User: The target is a CarD family transcriptional regulator from Truepera sp.

Target sequence: MKEPQKSFKNGDQVVLPPYGVGIVSGTTTRTVAGTANQYYQVDFPNGTSRAYVPVAAPQVAGLRPALTPEEVQGVLERLNNGRINLPKQWAARHRRVTEILSSGDPYQIATLASELRRWDLERGLPDLDRQAYRRALRLLAGEISAVLSVSPKEARALMDAGEDDELN

Starting minibinder: MSKYGIRKEKEVIAPSEDGKELRKYTMKVEITPEIVTITLKNSGETIIYILDEEEALDEALKLL

Predicted structure:
Amino acid sequence: MKEPQKSFKNGDQVVLPPYGVGIVSGTTTRTVAGTANQYYQVDFPNGTSRAYVPVAAPQVAGLRPALTPEEVQGVLERLNNGRINLPKQWAARHRRVTEILSSGDPYQIATLASELRRWDLERGLPDLDRQAYRRALRLLAGEISAVLSVSPKEARALMDAGEDDELN
Amino acid sequence: MSKYGIRKEKEVIAPSEDGKELRKYTMKVEITPEIVTITLKNSGETIIYILDEEEALDEALKLL
């Protein structure tokens, strides 16, 4: 497991799975369940949602820095050419897919989306796999949109560019 | 499964961020071996607490 940065600062763009990209707006002391601890406050820009994540061990909650624009390009490449062996049996596949989607790892999510896109082109997707595919794309588009400061439509266009290559 | 969640929901009243008023929320508590997630939601906001302490787990179990 790769360690994230030891601390986050006010203004840092971060991701908290499964909620998505947010911004660290500070730290605060909160008494939760009878114990006073320090928490990062993470504000989510697309709503009125906020999260409090323990300063002592933010990685346990899955808190990570948002991708850099350069890393986004790597994710887009993975979305075009990623391969993964998925179980043929639907129950095992659903577990594996759920595990990947919950991981918060955009490279694994992009790899999953790439594989499911190929399945869809070749034979179509069963309902659960289509739901997983849509969720994978939604998670990626949200982070790409935030990192590159583009609209969700523009983020989807970047993701779809590799799709056209496969059709050729 | 190595990760499972015990999930409970109930209505609660909790102080606003500035402590000057009480607000009504639907509270969801999800417990896994490593963390407890408490979500407070109403029509205007969603507040999420991630807790990784033994004491937090004990308090969450009282709510279930």
């Amino acid at each position: 497991m790769k360690e994230p940065q030891k601390s986050f600062k006010n203004g840092d763009q971060v991701v908290l799975p499964p909620y998505g990209v947010g911004i660290v707006s500070g730290t605060t002391t909160r008494t939760v369940a009878g114990t006073a601890n320090q928490y990062y406050q993470v504000d989510f820009p697309n709503g009125t949602s906020r999260a409090y994540v323990p300063v002592a061990a933010p990685q346990v909650a899955g808190l990570r820095p948002a991708l850099t624009p350069e890393e986004v390009q790597g994710v887009l490449e993975r979305l075009n050419n990623g391969r993964i062996n998925l179980p043929k049996q639907w129950a095992a596949r659903h577990r594996r897919v759920t595990e990947i989607l919950s991981s918060g790892d955009p490279y694994q999510i992009a790899t999953l989306a790439s594989e499911l896109r190929r399945w869809d082109l070749e034979r179509g997707l069963p309902d659960l796999d289509r739901q997983a595919y849509r969720r994978a794309l939604r998670l990626l588009a949200g982070e790409i949109s935030a990192v590159l400061s583009v609209s969700p439509k523009e983020a989807r266009a970047l993701m779809d560019a590799g799709e056209d290559d496969e059709l050729n | 499964m190595s990760k499972y969640g015990i999930r409970k929901e109930k209505e609660v009243i909790a102080p606003s961020e500035d402590g000057k008023e009480l607000r009504k929320y639907t509270m969801k508590v999800e417990i896994t071996p490593e963390i407890v997630t408490i979500t407070l939601k109403n029509s205007g906001e969603t507040i999420i607490y991630i807790l990784d302490e033994e004491e937090a787990l004990d308090e969450a179990l009282k709510l279930l």

Expert: All structures and binding changes described here are computed predictions, not observations.

User: Does the binder edit E45Y tend to improve or spoil binding?

Expert: It is predicted to do neither, so the starting design remains the parent, our best so far. The binder trades Glu45's salt bridge with target Arg50 for tyrosine packing against target Thr48, and its Glu17 and Ile47 lose some contacts. That bridge appears dispensable.

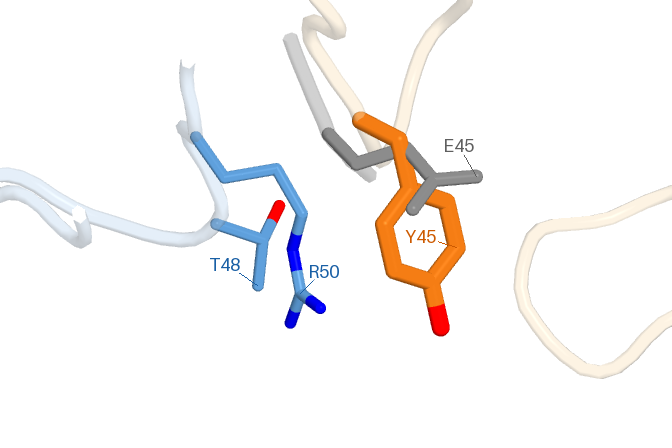
E45Y near target Thr48 and Arg50, with the old side chain gray, the new one orange and target residues blue. The close-ups each come from a single predicted structure, whose polar contacts are dashed; the discussion ignores those that don't recur across predictions.

User: I'm deciding whether to order I35A/Y49R. Does it bind better or worse than the parent?

Expert: Neither; predicted binding is about the same, and the parent stays. Binder Ala35 hardly reaches target Val60, where isoleucine rested. Binder Arg49 loses tyrosine's contact with target Val32 and puts a like charge beside target Arg30, formerly a hydrogen-bond partner. The contacts don't explain why this costs so little.

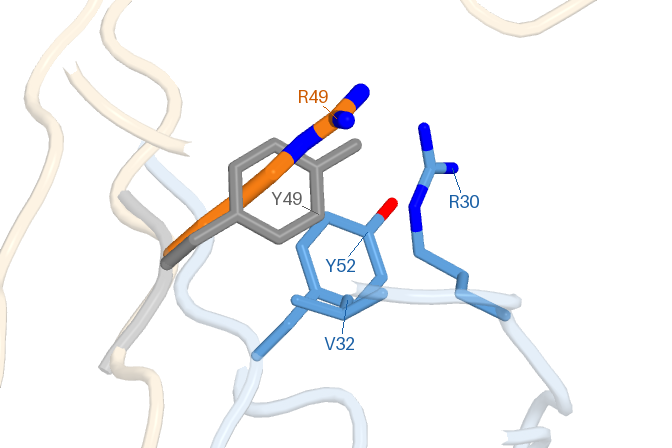
Y49R with target Arg30, Val32 and Tyr52.

User: For binding, is E17D an upgrade or a downgrade?

Expert: A predicted upgrade, and this candidate becomes the parent. In a binder loop, Asp17 keeps glutamate's salt bridges with target Arg30 and Arg50 and its hydrogen bond to target Tyr52. It adds a backbone hydrogen bond to Arg30 and packing against Arg50 and Tyr52, though binder Ile47 leaves Arg50. The shorter acid probably draws the loop closer to this basic patch.

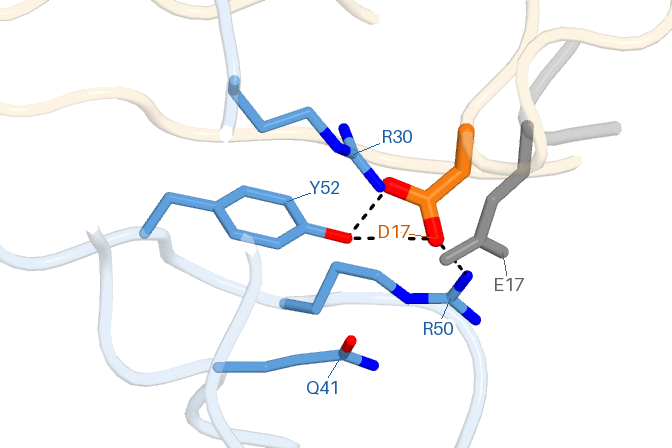
E17D with target Arg30, Gln41, Arg50 and Tyr52.

User: Does A14L/V36I/L51P/D52L improve or spoil binding?

Expert: It is predicted to spoil it. In binder strand 4, Pro51 keeps leucine's contact with target Tyr39 but loses target Val32. Binder Leu52 gains target Pro54, while binder Asp17 loses some contacts, and positions 14 and 36 make no steady ones. Proline suits strands poorly, but no edit is isolated here.

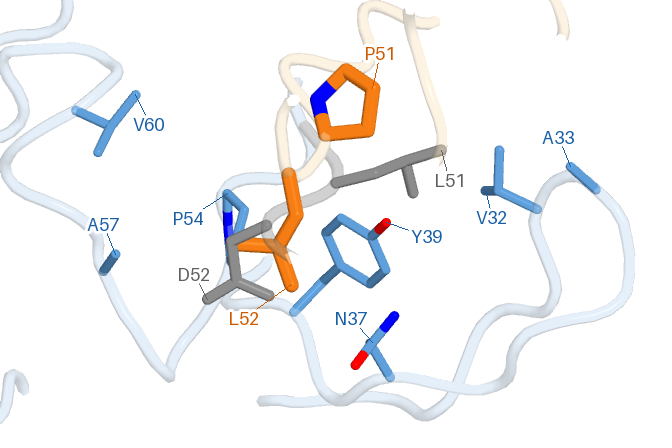
L51P/D52L with target residues including Val32, Tyr39 and Pro54.

User: Would L22I/K28I bind better or worse than the parent?

Expert: Better; predicted binding improves, and both edits carry forward. These positions in binder strand 2 have no lasting target contact before or after, and binder Ile50 loses its packing against target Pro54, so the contacts leave the gain unexplained.

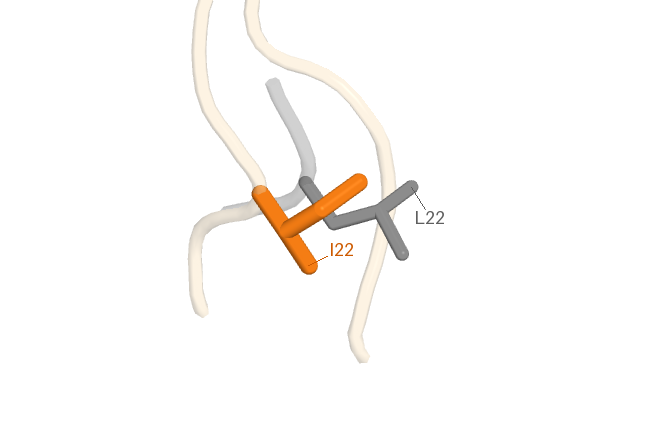
L22I, with no target residue close enough to draw.

User: Is D17F/I47R an upgrade or a downgrade?

Expert: A large predicted downgrade. Binder Phe17 lies against target Arg50 without aspartate's salt bridges or hydrogen bonds. Binder Arg47 gives up isoleucine's packing against target Tyr52, and the pose shifts. Removing an acid and adding a base probably both suit this arginine patch poorly.

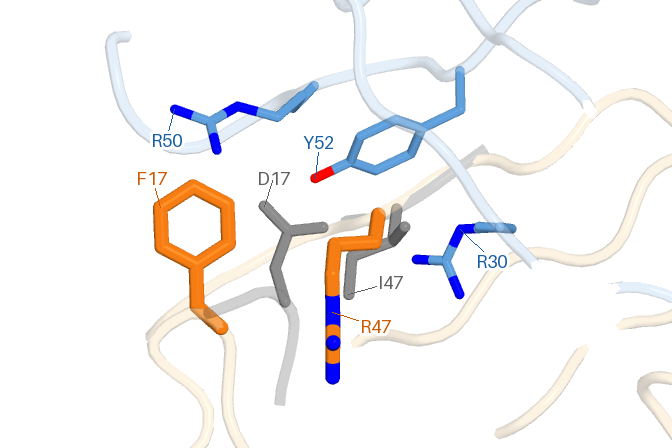
D17F/I47R with target Arg30, Arg50 and Tyr52.

User: Does D17Q/I35K tend to help or harm binding?

Expert: It is expected to harm it greatly. Binder Lys35 still touches target Val60, as isoleucine did, but binder Gln17 keeps only packing against target Arg50. The lost polar network is the likelier cause, though this candidate can't separate the edits.

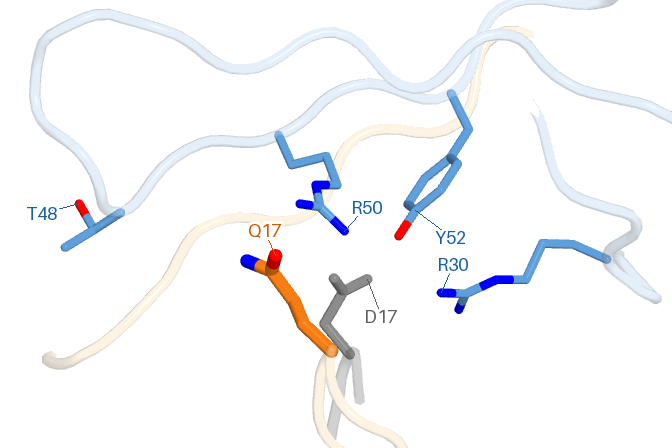
D17Q with target Arg30, Thr48, Arg50 and Tyr52.

User: If I order D17N/I48R, should I expect better or worse binding?

Expert: Far worse; predicted binding drops sharply. In the parent, Asp17 pairs with the target arginines, while Ile48 sits against target Tyr19 and Ala51 and bonds backbone to backbone with target Arg50 and Tyr52. This candidate can't be placed reliably, so its new contacts are unknown.

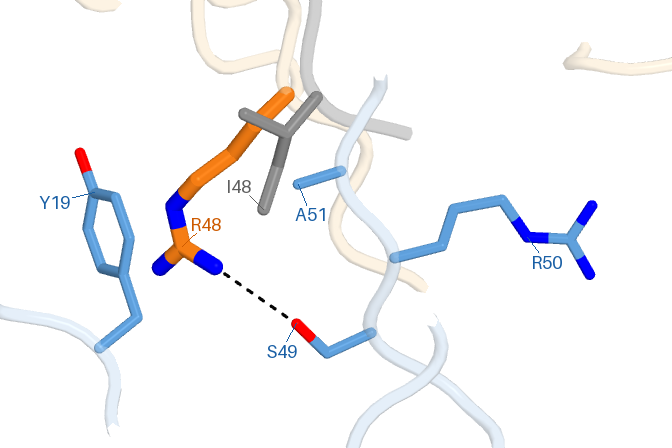
I48R with target Tyr19, Ser49, Arg50 and Ala51.

User: Is I48E alone an upgrade or a downgrade?

Expert: A large downgrade in the prediction, with no trustworthy pose. Binder Ile48 favors a strand conformation and covers target Tyr19 and Ala51. Glutamate would probably bury a charge there, just where the two backbones pair.

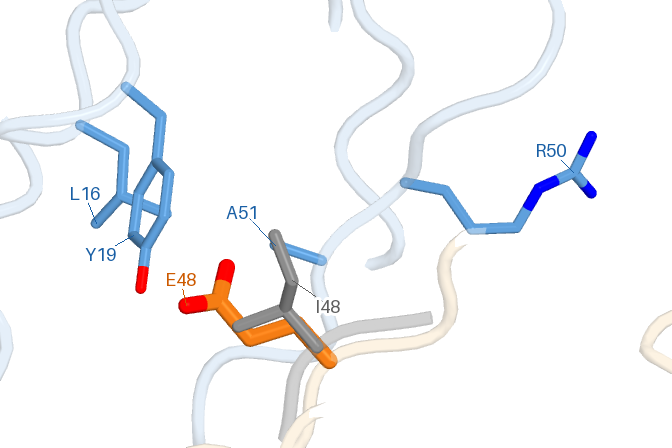
I48E laid onto the parent's pose, with target Leu16, Tyr19, Arg50 and Ala51.

User: Does R23K/I35G/I48E/I50E improve or spoil binding?

Expert: It is predicted to spoil it badly, and the binder's placement is uncertain. Binder Arg23 has no steady contact to lose, but the replaced isoleucines cover target Val60, Tyr19, Ala51, Leu16 and Ala61. I48E alone already gives a large drop, so the other edits' share is unclear.

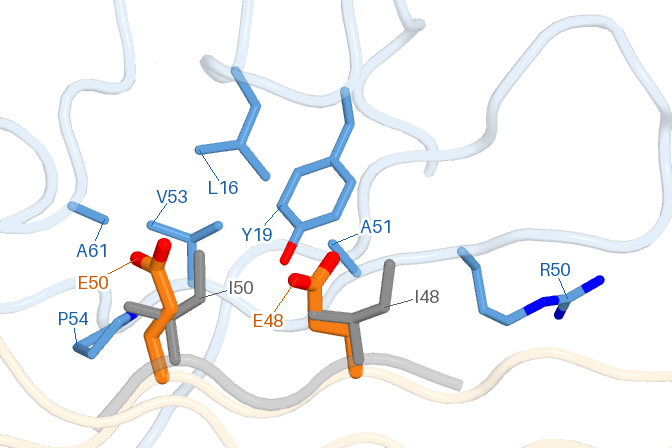
I48E/I50E laid onto the parent's pose, with target residues including Leu16, Tyr19, Ala51 and Ala61.

User: Does D17Q by itself bind better or worse than the parent?

Expert: Far worse, by prediction. Binder Gln17 still touches target Arg50 and hydrogen-bonds to target Tyr52, but the salt bridges and the backbone bond to target Arg30 disappear. A longer, neutral amide apparently can't replace aspartate, and this edit could account for the D17Q/I35K result.

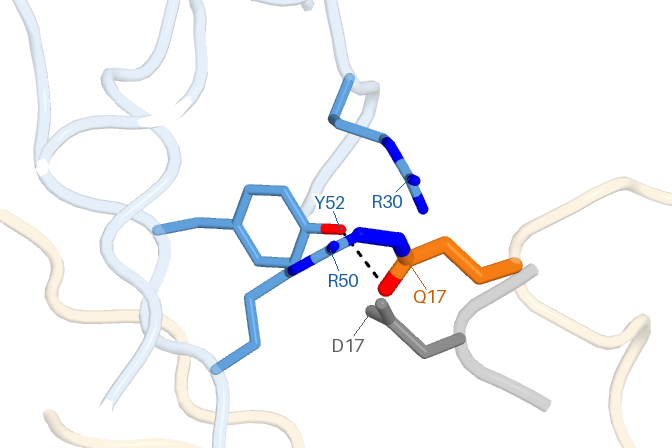
D17Q with target Arg30, Arg50 and Tyr52.

User: For binding, is E45D a step up or down?

Expert: A predicted step down. In this parent, Glu45 only grazes target Thr48, and Asp45 grazes target Thr48 and Arg50. Binder Ile50 also trades target Leu16 for Pro54. These small changes offer no clear explanation.

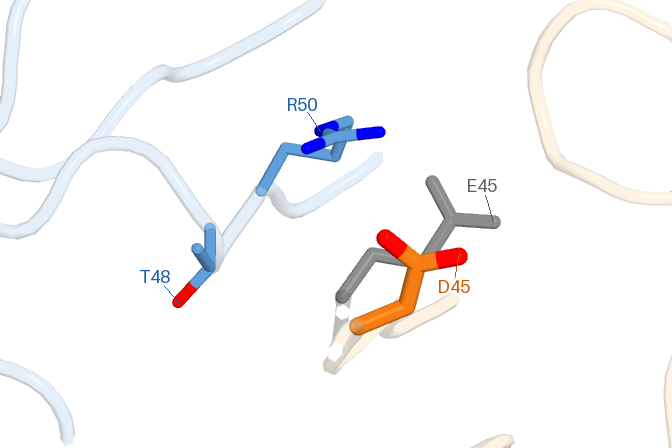
E45D with target Thr48 and Arg50.

User: Does I50W tend to improve or spoil binding?

Expert: It spoils predicted binding severely. Binder Trp50 keeps isoleucine's backbone bond with target Tyr52 and its packing against target Leu16 and Ala61, adding target Tyr19 and Val53. Binder Thr46, however, loses target Ser49. Although the ring touches more, its bulk may strain the strand pairing.

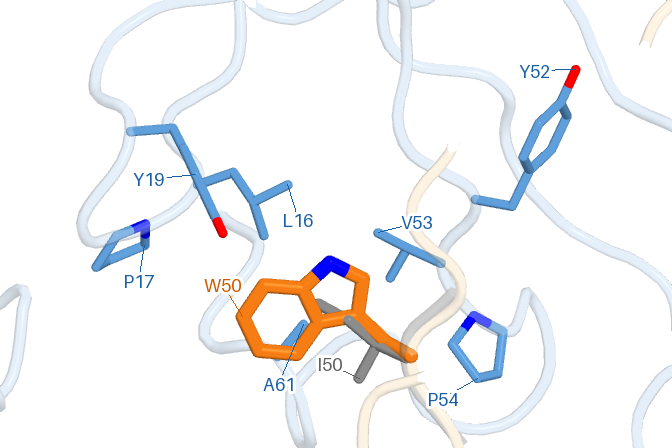
I50W with target residues including Leu16, Tyr19, Val53 and Ala61.

User: I'm considering D17R/E34D/I47K/Y49L. Better or worse than the parent?

Expert: Far worse in computed binding, and no dependable pose emerges. Binder Glu34 is peripheral, but binder Asp17, Ile47 and Tyr49 all meet target Tyr52, beside target Arg30 and Arg50. New positive charges there may be repelled, though the edits' effects can't be separated.

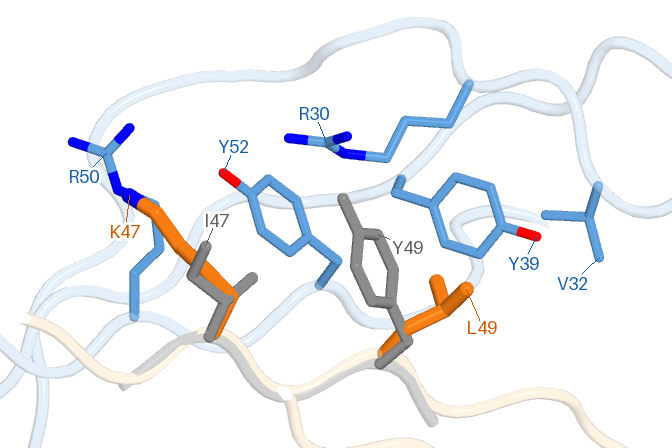
I47K/Y49L with target Arg30, Val32, Tyr39, Arg50 and Tyr52.

User: Is K24R/E34K/G44E/E59N an upgrade or a downgrade?

Expert: A predicted upgrade, making this candidate the parent. In binder helix 1, Asn59 keeps glutamate's packing against target Ala33 and adds a hydrogen bond to target Thr35. Binder positions 34 and 44 still only brush target Val60 and Thr48, respectively, and 24 has no steady contact. The new bond may help, but no single edit can take the credit.

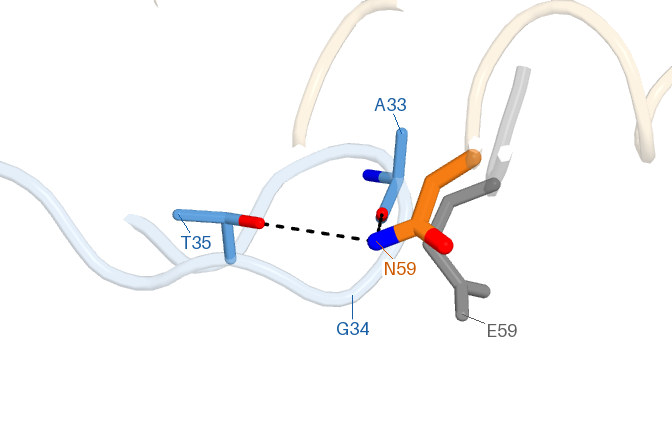
E59N with target Ala33, Gly34 and Thr35.

User: Does E44M improve or spoil binding?

Expert: It seems to do neither in the prediction, so the parent keeps Glu44. Either side chain in this binder loop merely skims target Thr48, which suggests a tolerant position.

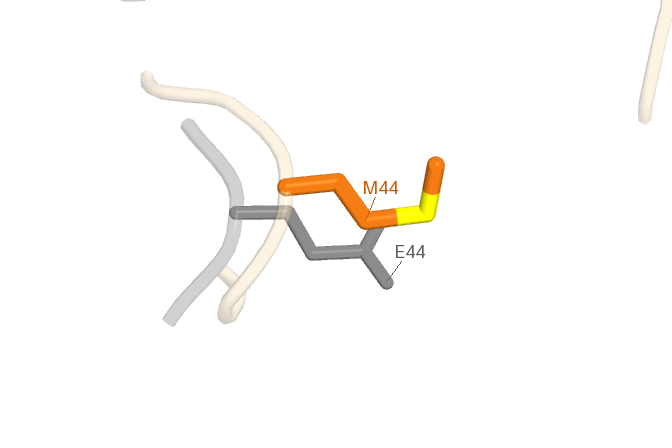
E44M, with no target residue near enough to show.

User: Would Y49Q/I50Y bind better or worse?

Expert: Far worse; modelled binding falls steeply, and the binder sits differently. Its Gln49 keeps target Val32 but loses tyrosine's contacts with target Arg30 and Tyr52. Its Tyr50 reaches target Val60 and hydrogen-bonds to the backbone of target Ala61, but lacks isoleucine's backbone bond with target Tyr52. Together the edits seem to disrupt the strand pairing.

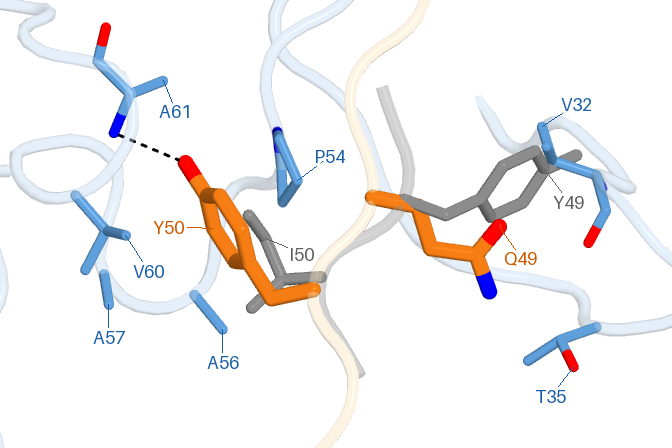
Y49Q/I50Y with the parent laid onto the new pose, near target residues including Val32, Pro54, Val60 and Ala61.

User: Is D17K/E30D an upgrade or a downgrade?

Expert: A predicted downgrade. Binder position 30 makes no lasting contact either way. Binder Lys17 loses aspartate's salt bridges, but hydrogen-bonds to the backbone of target Gly47 and, through its own backbone, to target Arg50. Those bonds may partly offset the reversed charge.

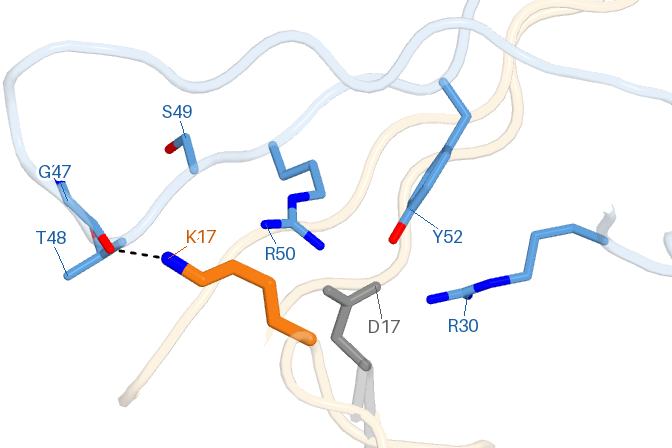
D17K with target residues including Arg30, Gly47, Arg50 and Tyr52.

User: Does D17N tend to improve or spoil binding?

Expert: It is predicted to spoil it. Binder Asn17 hydrogen-bonds to target Arg30 and Tyr52 and still lies against target Arg50, but forms no salt bridges. Binder Asn59 also loses its bond to target Thr35. Since asparagine is nearly aspartate's shape, the charge itself probably matters.

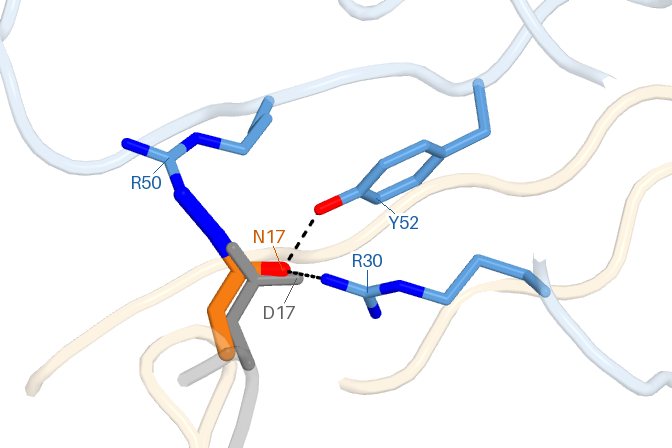
D17N with target Arg30, Arg50 and Tyr52.

User: Which design is best overall?

Expert: The one carrying E17D/L22I/K24R/K28I/E34K/G44E/E59N, which is predicted to bind far better than the start, with a confidently modelled interface.

Final sequence: MSKYGIRKEKEVIAPSDDGKEIRRYTMIVEITPKIVTITLKNSEETIIYILDEEEALDNALKLL

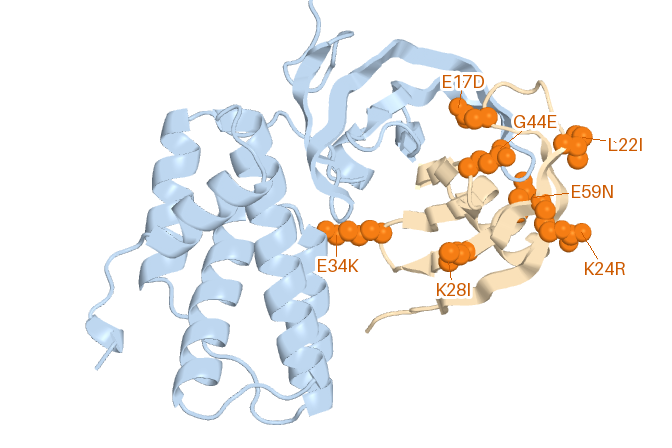
The final complex, with the target pale blue, the binder pale orange and side chains that differ from the start as orange spheres.

User: What does this target want from a binder?

Expert: The predictions favor a binder strand whose Thr46, Ile48 and Ile50 pair with the target backbone at Thr48, Arg50 and Tyr52. Moderately sized hydrophobic side chains suit it, with Ile48 against target Tyr19 and Ala51, and Ile50 against target Val53, Pro54 and Ala61. On the strand's other face, binder Ile47, Tyr49 and Leu51 cover target Tyr52, Arg30, Val32 and Tyr39, though their individual needs aren't isolated.

They also favor a short acid at binder position 17, where aspartate engages target Arg30, Arg50 and Tyr52. An asparagine at binder position 59 may help by reaching target Thr35, while position 44 looks tolerant.

They disfavor neutral or positive replacements for binder Asp17, a charge at 48, a bulky aromatic ring at 50, aspartate at 45 and possibly proline at 51.